A nanobody against a DUF3168 domain protein from Halomonas: a study in interface recognition

The target is a DUF3168 domain-containing protein from Halomonas, and the binder is a nanobody of 119 residues. Every structure here is computed, and the effect of each sequence change is inferred from how a structure prediction model judges the interface; nothing has been measured, and whether any of these designs binds is unknown.

Target sequence: MSALDLLNNHLAGLPALDGVQRIFYRWYDEDVAQGAPPFLLLRPDGGGIENELMQQPDVRLAVCFDYPHECDAAINAIKDFLIQNHTAPGVCNFEILASPTGPFLLNNERNISQMTVRVWT

Starting binder sequence: EVQLLESGGGLVQPGGSLRLSCAASGRTSNLIEMAWFRQAPGKERELVSEISDGDNIIYADSVKGRFTISRDNSKNTLYLQMNSLKPEDTAVYYCNAEYQYGRRLMIYWGQGTLVTVSS

Folding the sequences together gives this model.
């Protein structure tokens, strides 16, 4: 099970993510279009050459919503959940590498907030 | 406004090499990251390589050791050196760039350049 899968599964059932689509790697124009559902994107985030091993991969999370306060609520809920629940089967630590950034406005005026998590396996 | 223009695609034999370029023009300050994606016929677009602010680099497993991403900040140009090309590398290669202007994140895609690897 990949680090992306481990983190995605760990966040399953989090109420702040109810109704939020899970997508991987990169959003496209249709994902951010007006009327599209909110999403949580998970992707690899480079952690240096020696950190390309699967033992401590970094995962970038991005949440996209219509309004900035929704992004704030969702990304902070994920942050708070990981602080309180920093282990899972196969993971000895979910480490938040930096405070969330955003919310940012996209070309189509939807909002994105981001955070990077190191998954220690 | 930023425009991304890819070049360098073409027909090449297996084992050959190509170098792709992506020239960015317009409001090119405040770059966060640039990337190469590719889309083979009938497949989803996938990340090939990315270079971010602070020069963190990501490669897809399928291209590690064969492809090298680089950026010339003085020319606002992204490069992809592709060596030891295989038929499965056949795809349209897209440049992607992300810029931040205050609280605004601007994401741009190029039109793509076709790479065909066949004998």

Residues are numbered sequentially along each chain, not by an antibody scheme. The target site combines three kinds of surface. Arg26, Arg43 and Arg60 make a basic region, with Trp27 and Tyr28 nearby. Glu50, Asn51 and Glu52 lie in a polar, acidic loop, close to Leu53. Phe104, Leu105 and Leu106 form a largely hydrophobic strand, with Glu109 further along.

In the starting model, binder Glu33 (CDR1) and Glu50 (CDR2) form salt bridges in the basic region. Binder Ile58 (CDR2) lies against target Pro44, Asp45 and Gly46. In CDR3, binder Arg103 and Leu105 pair through their main chains with target Leu105, and binder Arg104 forms a salt bridge with target Glu109. Each step below mutates the best design so far, called the reference.

Step 1. I58T + R103N + M106N, one mutation in CDR2 and two in CDR3, is predicted to be deleterious, and the starting design remains the reference. Ile58 rests on target Pro44, Asp45 and Gly46, Arg103 pairs through its main chain with target Leu105, and Met106 lies against target Asn107. The mutant complex is not modelled with confidence, so its contacts cannot be read. One plausible factor is that threonine and asparagine offer less hydrophobic surface than isoleucine and methionine.

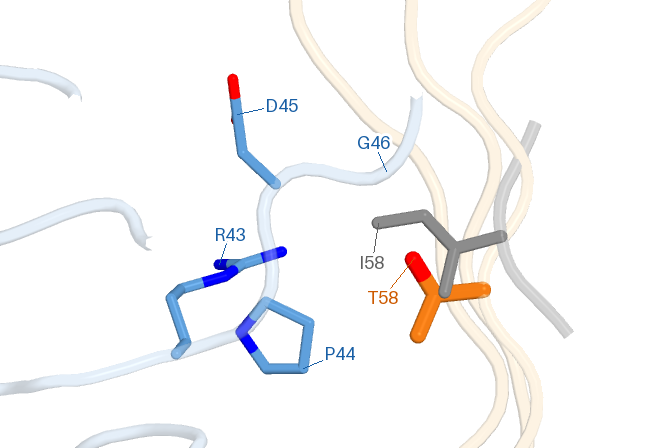
Close-up of I58T beside target Arg43, Pro44, Asp45 and Gly46, with the old side chain in gray, the new one in orange and the target's residues in blue. Dashes in these pictures mark polar contacts in a single prediction; the text counts only contacts that most of the models share.

Step 2. I57L + E98D + R104Y is predicted to be damaging, so the reference stands. Binder Ile57 (CDR2) has no lasting contact with the target, and Glu98 (CDR3) only grazes target Gln114. Arg104 does more, lying on target Leu105 and forming a salt bridge with target Glu109. Tyrosine is neutral and cannot replace that salt bridge, which may contribute to the loss, although the mutant's own placement is uncertain.

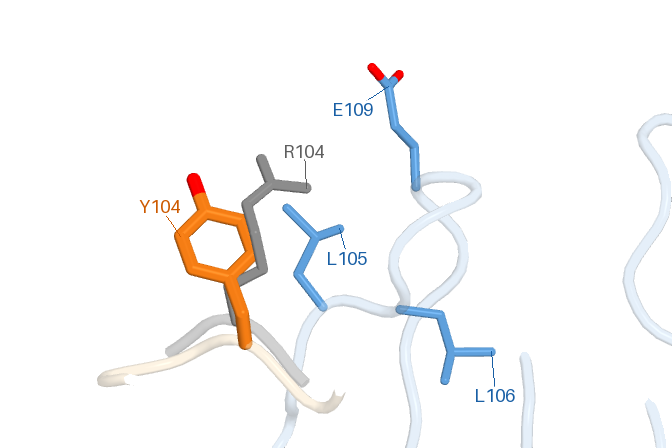
Close-up of R104Y with target Leu105, Leu106 and Glu109.

Step 3. Y99D + L105I + I107N, all in CDR3, is predicted to be strongly beneficial and becomes the new reference. Residue 99 touches nothing steadily before or after. Ile105 keeps its main-chain pairing with target Leu105 and its packing on target Phe104, but gives up target Leu106. Asn107 still lies against target Trp27, and its side chain now hydrogen-bonds to that residue's backbone, which isoleucine's side chain cannot do; this may be part of the gain. Elsewhere, binder Phe37 reaches target Tyr25, while Leu47 and Ile58 reach target Leu53. The three mutations cannot be credited separately.

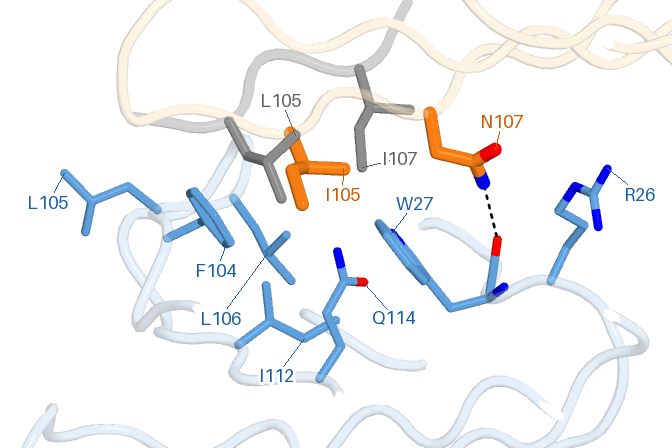
Close-up of L105I and I107N with target Arg26, Trp27, Phe104, Leu105, Leu106, Ile112 and Gln114.

Step 4. A35S + I58N + I105D is predicted to be strongly deleterious, and the reference does not change. Ala35 (CDR1) has only a marginal contact with target Arg26. Ile58 now packs against target Leu53 and Gln56, and Ile105 against target Phe104. No reliable arrangement emerges for the mutant. A likely contributor is I105D, which puts a charged side chain where a hydrophobic one had met an aromatic ring.

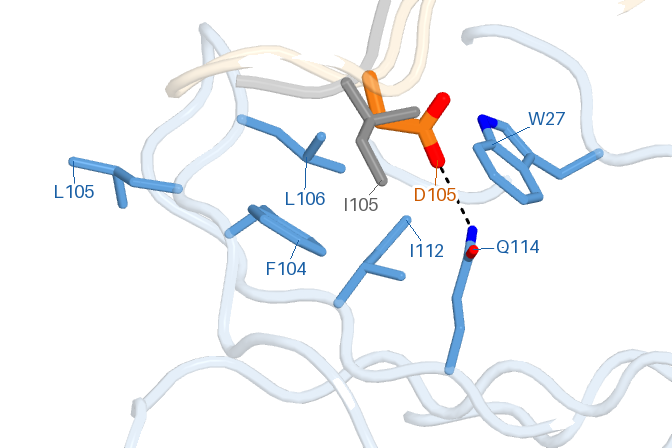
Close-up of I105D with target Trp27, Phe104, Leu105, Leu106, Ile112 and Gln114.

Step 5. E33L + I105L + N107I is predicted to be strongly damaging; the reference is kept. Glu33 forms salt bridges with target Arg26 and Arg43, whereas Leu33 merely lies against Arg26. Leu105 gains contact with target Trp27 and Leu106 but loses the main-chain pairing with target Leu105. Ile107 still covers Trp27 without the hydrogen bond. Binder Glu50 picks up a salt bridge with target Arg43, evidently not enough to compensate. Loss of charge at position 33, facing two arginines, is one probable cause.

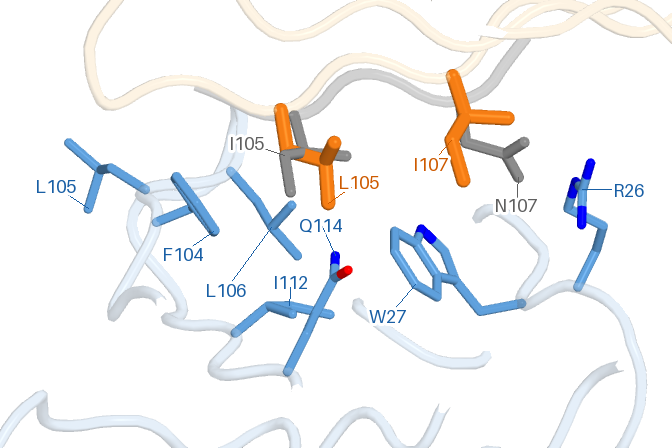
Close-up of I105L and N107I with target Arg26, Trp27, Phe104, Leu105, Leu106, Ile112 and Gln114.

Step 6. R103S + R104L + M106L is predicted to be strongly deleterious, leaving the reference in place. Arg104 is the busiest of the three: it packs on target Leu105, its side chain hydrogen-bonds to the backbone of target Leu106, and it forms a salt bridge with target Glu109. Leucine has no charge to offer Glu109, a reasonable partial explanation. The mutant's position is too uncertain to say what Ser103 and Leu106 do.

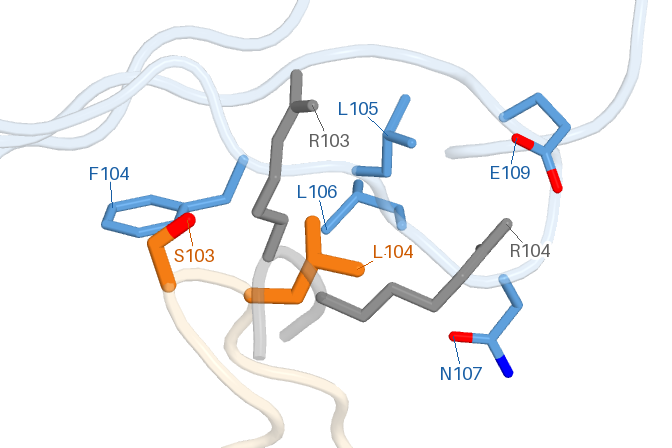
R104L and R103S laid onto the earlier design's pose, with target Phe104, Leu105, Leu106, Asn107 and Glu109.

Step 7. R104Y + I105L + N107I is predicted to be strongly damaging, and the reference is retained. Two of these mutations restore the starting residues at 105 and 107, while the third removes the arginine that engages target Leu105, Leu106 and Glu109. The new interface is not confidently modelled. As in step 2, the neutral tyrosine cannot form a salt bridge with Glu109, but its share cannot be separated from that of the other two.

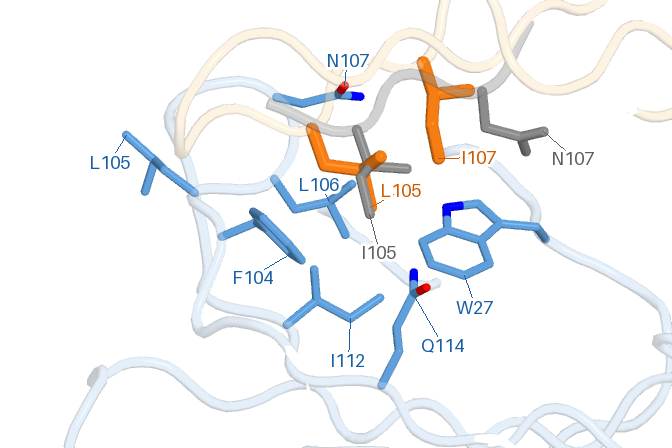
Close-up of I105L and N107I with target Trp27, Phe104, Leu105, Leu106, Asn107, Ile112 and Gln114.

Step 8. E50W + I57V + Y59F, all in CDR2, is predicted to be strongly deleterious, so the reference holds. Trp50 spreads over target Arg26, Arg43 and Pro44, but being neutral it loses the salt bridge that Glu50 had made with Arg26, a likely cost. Tyr59 had paired through its main chain with target Asn51 and Leu53; Phe59 keeps no steady contact. The binder also shifts on the target, and binder Leu47 and Ile58 lose Leu53.

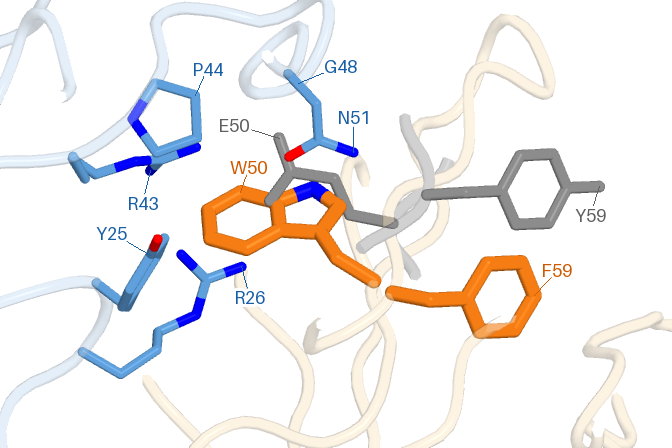
Close-up of E50W and Y59F with target Tyr25, Arg26, Arg43, Pro44, Gly48 and Asn51.

Step 9. E33L + I57T + N107I is predicted to be strongly damaging, and the reference carries on. Glu33 had bridged target Arg26 and Arg43, Ile57 had scarcely met target Asn51, and the side chain of Asn107 had bonded to the backbone of target Trp27. Isoleucine cannot make that last hydrogen bond, which may matter here. The model gives no dependable view of the replacements.

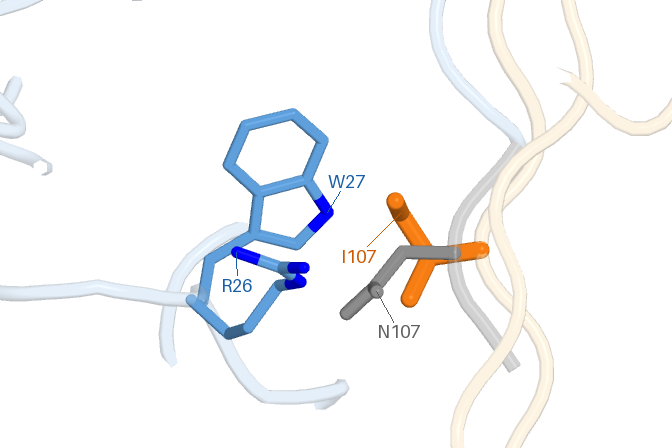
Close-up of N107I with target Arg26 and Trp27.

Step 10. E33I + I58V + M106R is predicted to be deleterious, and the reference is unchanged. Ile33 only skims target Arg26 and Arg43, having no charge with which to hold them; that is a probable part of the loss. Val58 swaps target Leu53 for Pro44 while keeping Gln56, and Arg106 has little contact with target Asn107. Binder Asp61 also loses its hydrogen bonds to the backbones of target Leu53 and Met54.

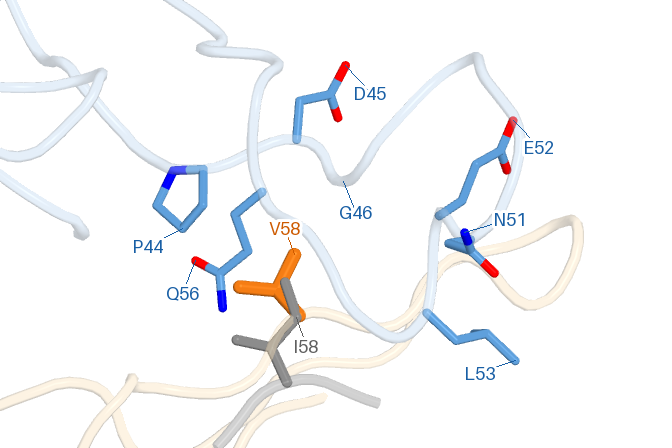
Close-up of I58V with target Pro44, Asp45, Gly46, Asn51, Glu52, Leu53 and Gln56.

Step 11. E33I + I58T + I105L is predicted to be strongly damaging; the reference stays. Ile33 again loses the salt bridges to target Arg26 and Arg43. Thr58, smaller and more polar than isoleucine, retains only a faint touch on target Pro44, a plausible weakness. Leu105 preserves the main-chain pairing but trades target Phe104 for Trp27 and Ile112. Binder Tyr59 also loses its contacts with target Asn51.

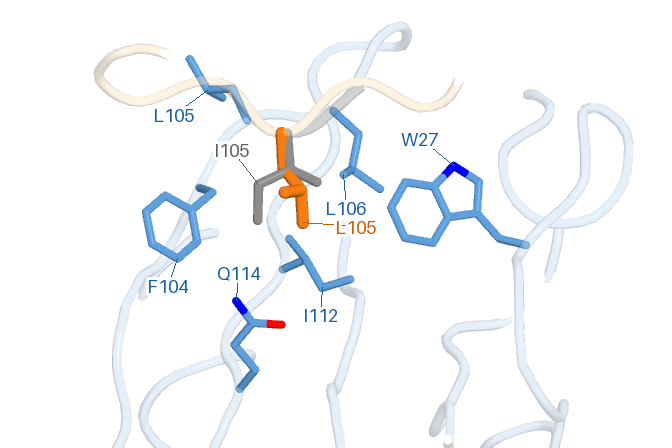
Close-up of I105L with target Trp27, Phe104, Leu105, Leu106, Ile112 and Gln114.

Step 12. N96Y + E98Y + M106Y places three tyrosines in CDR3 and is predicted to be strongly deleterious, so the reference survives. Asn96 hydrogen-bonds to target Arg26, and Glu98 now forms salt bridges with target Arg43 and Arg60. Tyrosine carries no negative charge to replace the glutamate, which probably hurts. The new side chains cannot be placed reliably.

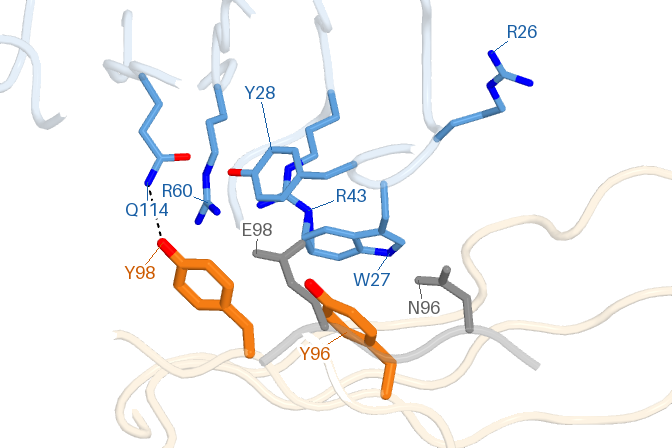
Close-up of E98Y and N96Y with target Arg26, Trp27, Tyr28, Arg43, Arg60 and Gln114.

Step 13. I57R + Y59W + R103N is predicted to be advantageous and becomes the new reference. Arg57 forms a salt bridge with target Glu50, an opposite charge that isoleucine could not exploit and a likely source of gain. Its main chain also bonds to target Glu50 and Asn51. Trp59 packs on target Glu50, Asn51 and Glu52 and still pairs with Leu53. Asn103 keeps the main-chain pairing with target Leu105. Some contacts disappear, including the salt bridge between binder Lys64 and target Glu50, and the gain belongs to the set as a whole.

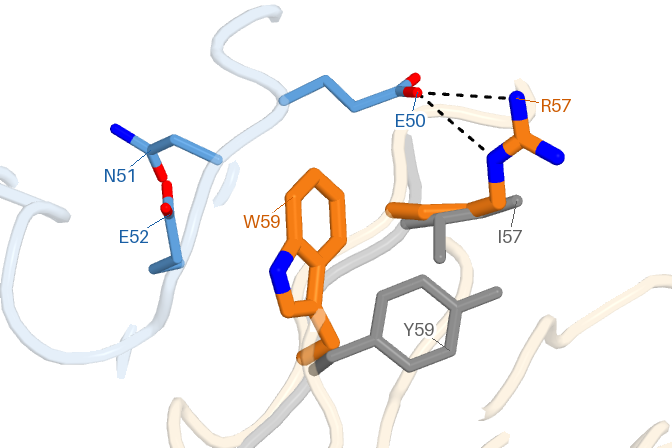
Close-up of Y59W and I57R with target Glu50, Asn51 and Glu52.

Step 14. R57K + I58V + M106R is predicted to be strongly damaging, and the reference persists. Lys57 just brushes target Asn51, losing every contact with Glu50. Since lysine is also positively charged, charge alone does not explain this. Val58, with its smaller side chain, gives up target Pro44 but keeps Leu53 and Gln56. Arg106 still packs on target Asn107, while binder Arg104 loses its hydrogen bond to the backbone of Leu106.

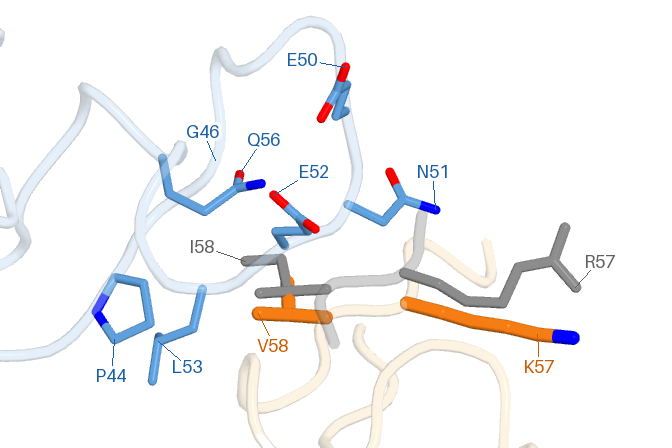
Close-up of I58V and R57K with target Pro44, Gly46, Glu50, Asn51, Glu52, Leu53 and Gln56.

Step 15. R57K + I58V + I105L is predicted to be deleterious, and the reference remains as it was. Lys57 this time still packs on target Glu50 and pairs with Asn51, but forms no salt bridge. Val58 again misses Pro44. Leu105 keeps all the contacts of Ile105 and adds target Ile112, and binder Glu33 regains a salt bridge with target Arg26. The contacts thus explain the result only in part; the missing Glu50 salt bridge is one candidate.

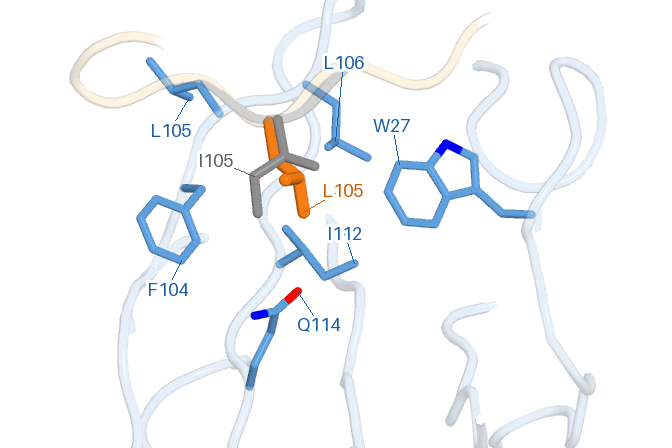
Close-up of I105L with target Trp27, Phe104, Leu105, Leu106, Ile112 and Gln114.

Step 16. E33W + W59R + M106L is predicted to be strongly deleterious, and the reference is not replaced. Glu33 forms salt bridges with target Arg43 and Arg60, which a neutral tryptophan cannot do, a probable contribution. Trp59 covers target Glu50, Asn51 and Glu52. Arginine might seem suited to that acidic loop, yet the mutant's placement is too doubtful to show whether it engages.

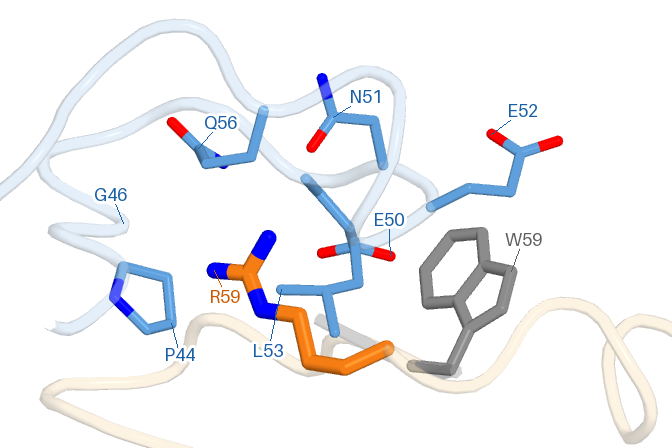
W59R laid onto the earlier design's pose, with target Pro44, Gly46, Glu50, Asn51, Glu52, Leu53 and Gln56.

Step 17. I58D + N96R + R104Y is predicted to be strongly damaging, and the reference is preserved. Ile58 packs on target Pro44, Leu53 and Gln56, a partly hydrophobic setting that suits a charged aspartate poorly, which may explain some of the loss. N96R also brings a positive charge towards target Arg26, and R104Y removes the partner of target Glu109. No trustworthy contacts are available for the mutant.

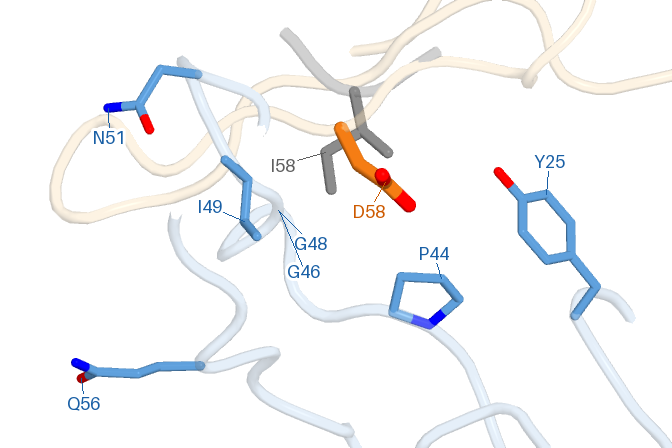
Close-up of I58D with target Tyr25, Pro44, Gly46, Gly48, Ile49, Asn51 and Gln56.

Step 18. N103Y + I105H + N107F is predicted to be strongly deleterious, so the reference is again retained. Ile105 lies against target Trp27 and Phe104, and Asn107 hydrogen-bonds through its side chain to the backbone of Trp27. Phenylalanine, though aromatic, cannot form that bond, a likely factor. How the three new side chains sit is unclear.

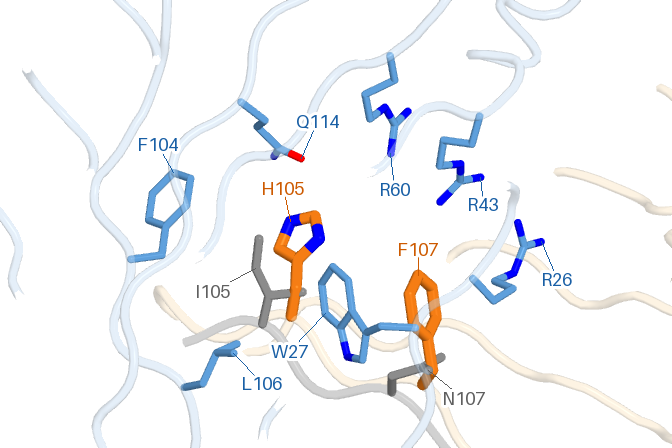
Close-up of I105H and N107F with target Arg26, Trp27, Arg43, Arg60, Phe104, Leu106 and Gln114.

The best design overall is therefore the one from step 13. It carries I57R, Y59W, Y99D, R103N, L105I and I107N, and is predicted to be far better than the starting design, with moderate confidence in its interface.

Final binder sequence: EVQLLESGGGLVQPGGSLRLSCAASGRTSNLIEMAWFRQAPGKERELVSEISDGDNRIWADSVKGRFTISRDNSKNTLYLQMNSLKPEDTAVYYCNAEDQYGNRIMNYWGQGTLVTVSS

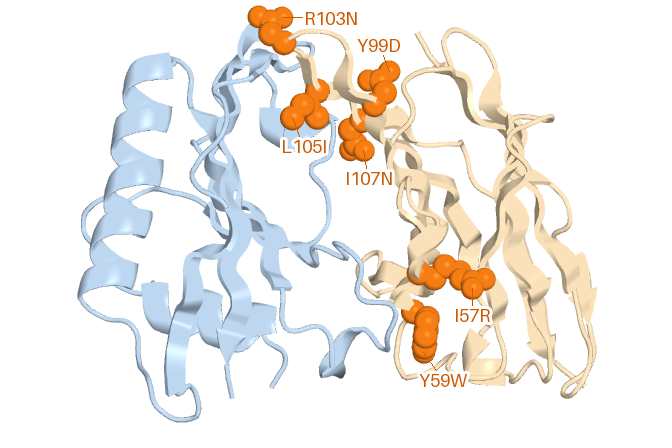
The whole final complex, with the target in pale blue, the binder in pale orange and the side chains that differ from the start as orange spheres.

What this target wants from a binder

The predictions favor matching each part of the site with its own chemistry. For the basic region, they favor glutamate at binder positions 33, 50 and 98, facing target Arg26, Arg43 and Arg60. Neutral replacements there appear only in sets that fare worse, though never alone. Asn96 adds a hydrogen bond to Arg26.

For the acidic loop, arginine at 57 and tryptophan at 59 look best, as a pair; lysine at 57 appears only in losing sets, always with I58V. Isoleucine is favored at 58, where threonine, asparagine, valine and aspartate all accompany losses.

Along the hydrophobic strand, the predictions favor isoleucine at 105 and arginine at 104, the latter answering target Glu109. Position 103 works mainly through its main chain, and asparagine there occurs in both a losing and a winning set. Methionine at 106 is best left alone, although the contacts do not show why. Asparagine at 107 is preferred for its bond to the backbone of Trp27.

The changes to avoid are loss of charge opposite the arginines or Glu109, acidic side chains at 58 or 105, and purely hydrophobic ones at 107. Because mutations were always tried in threes, these remain inferences about positions, not proven single effects.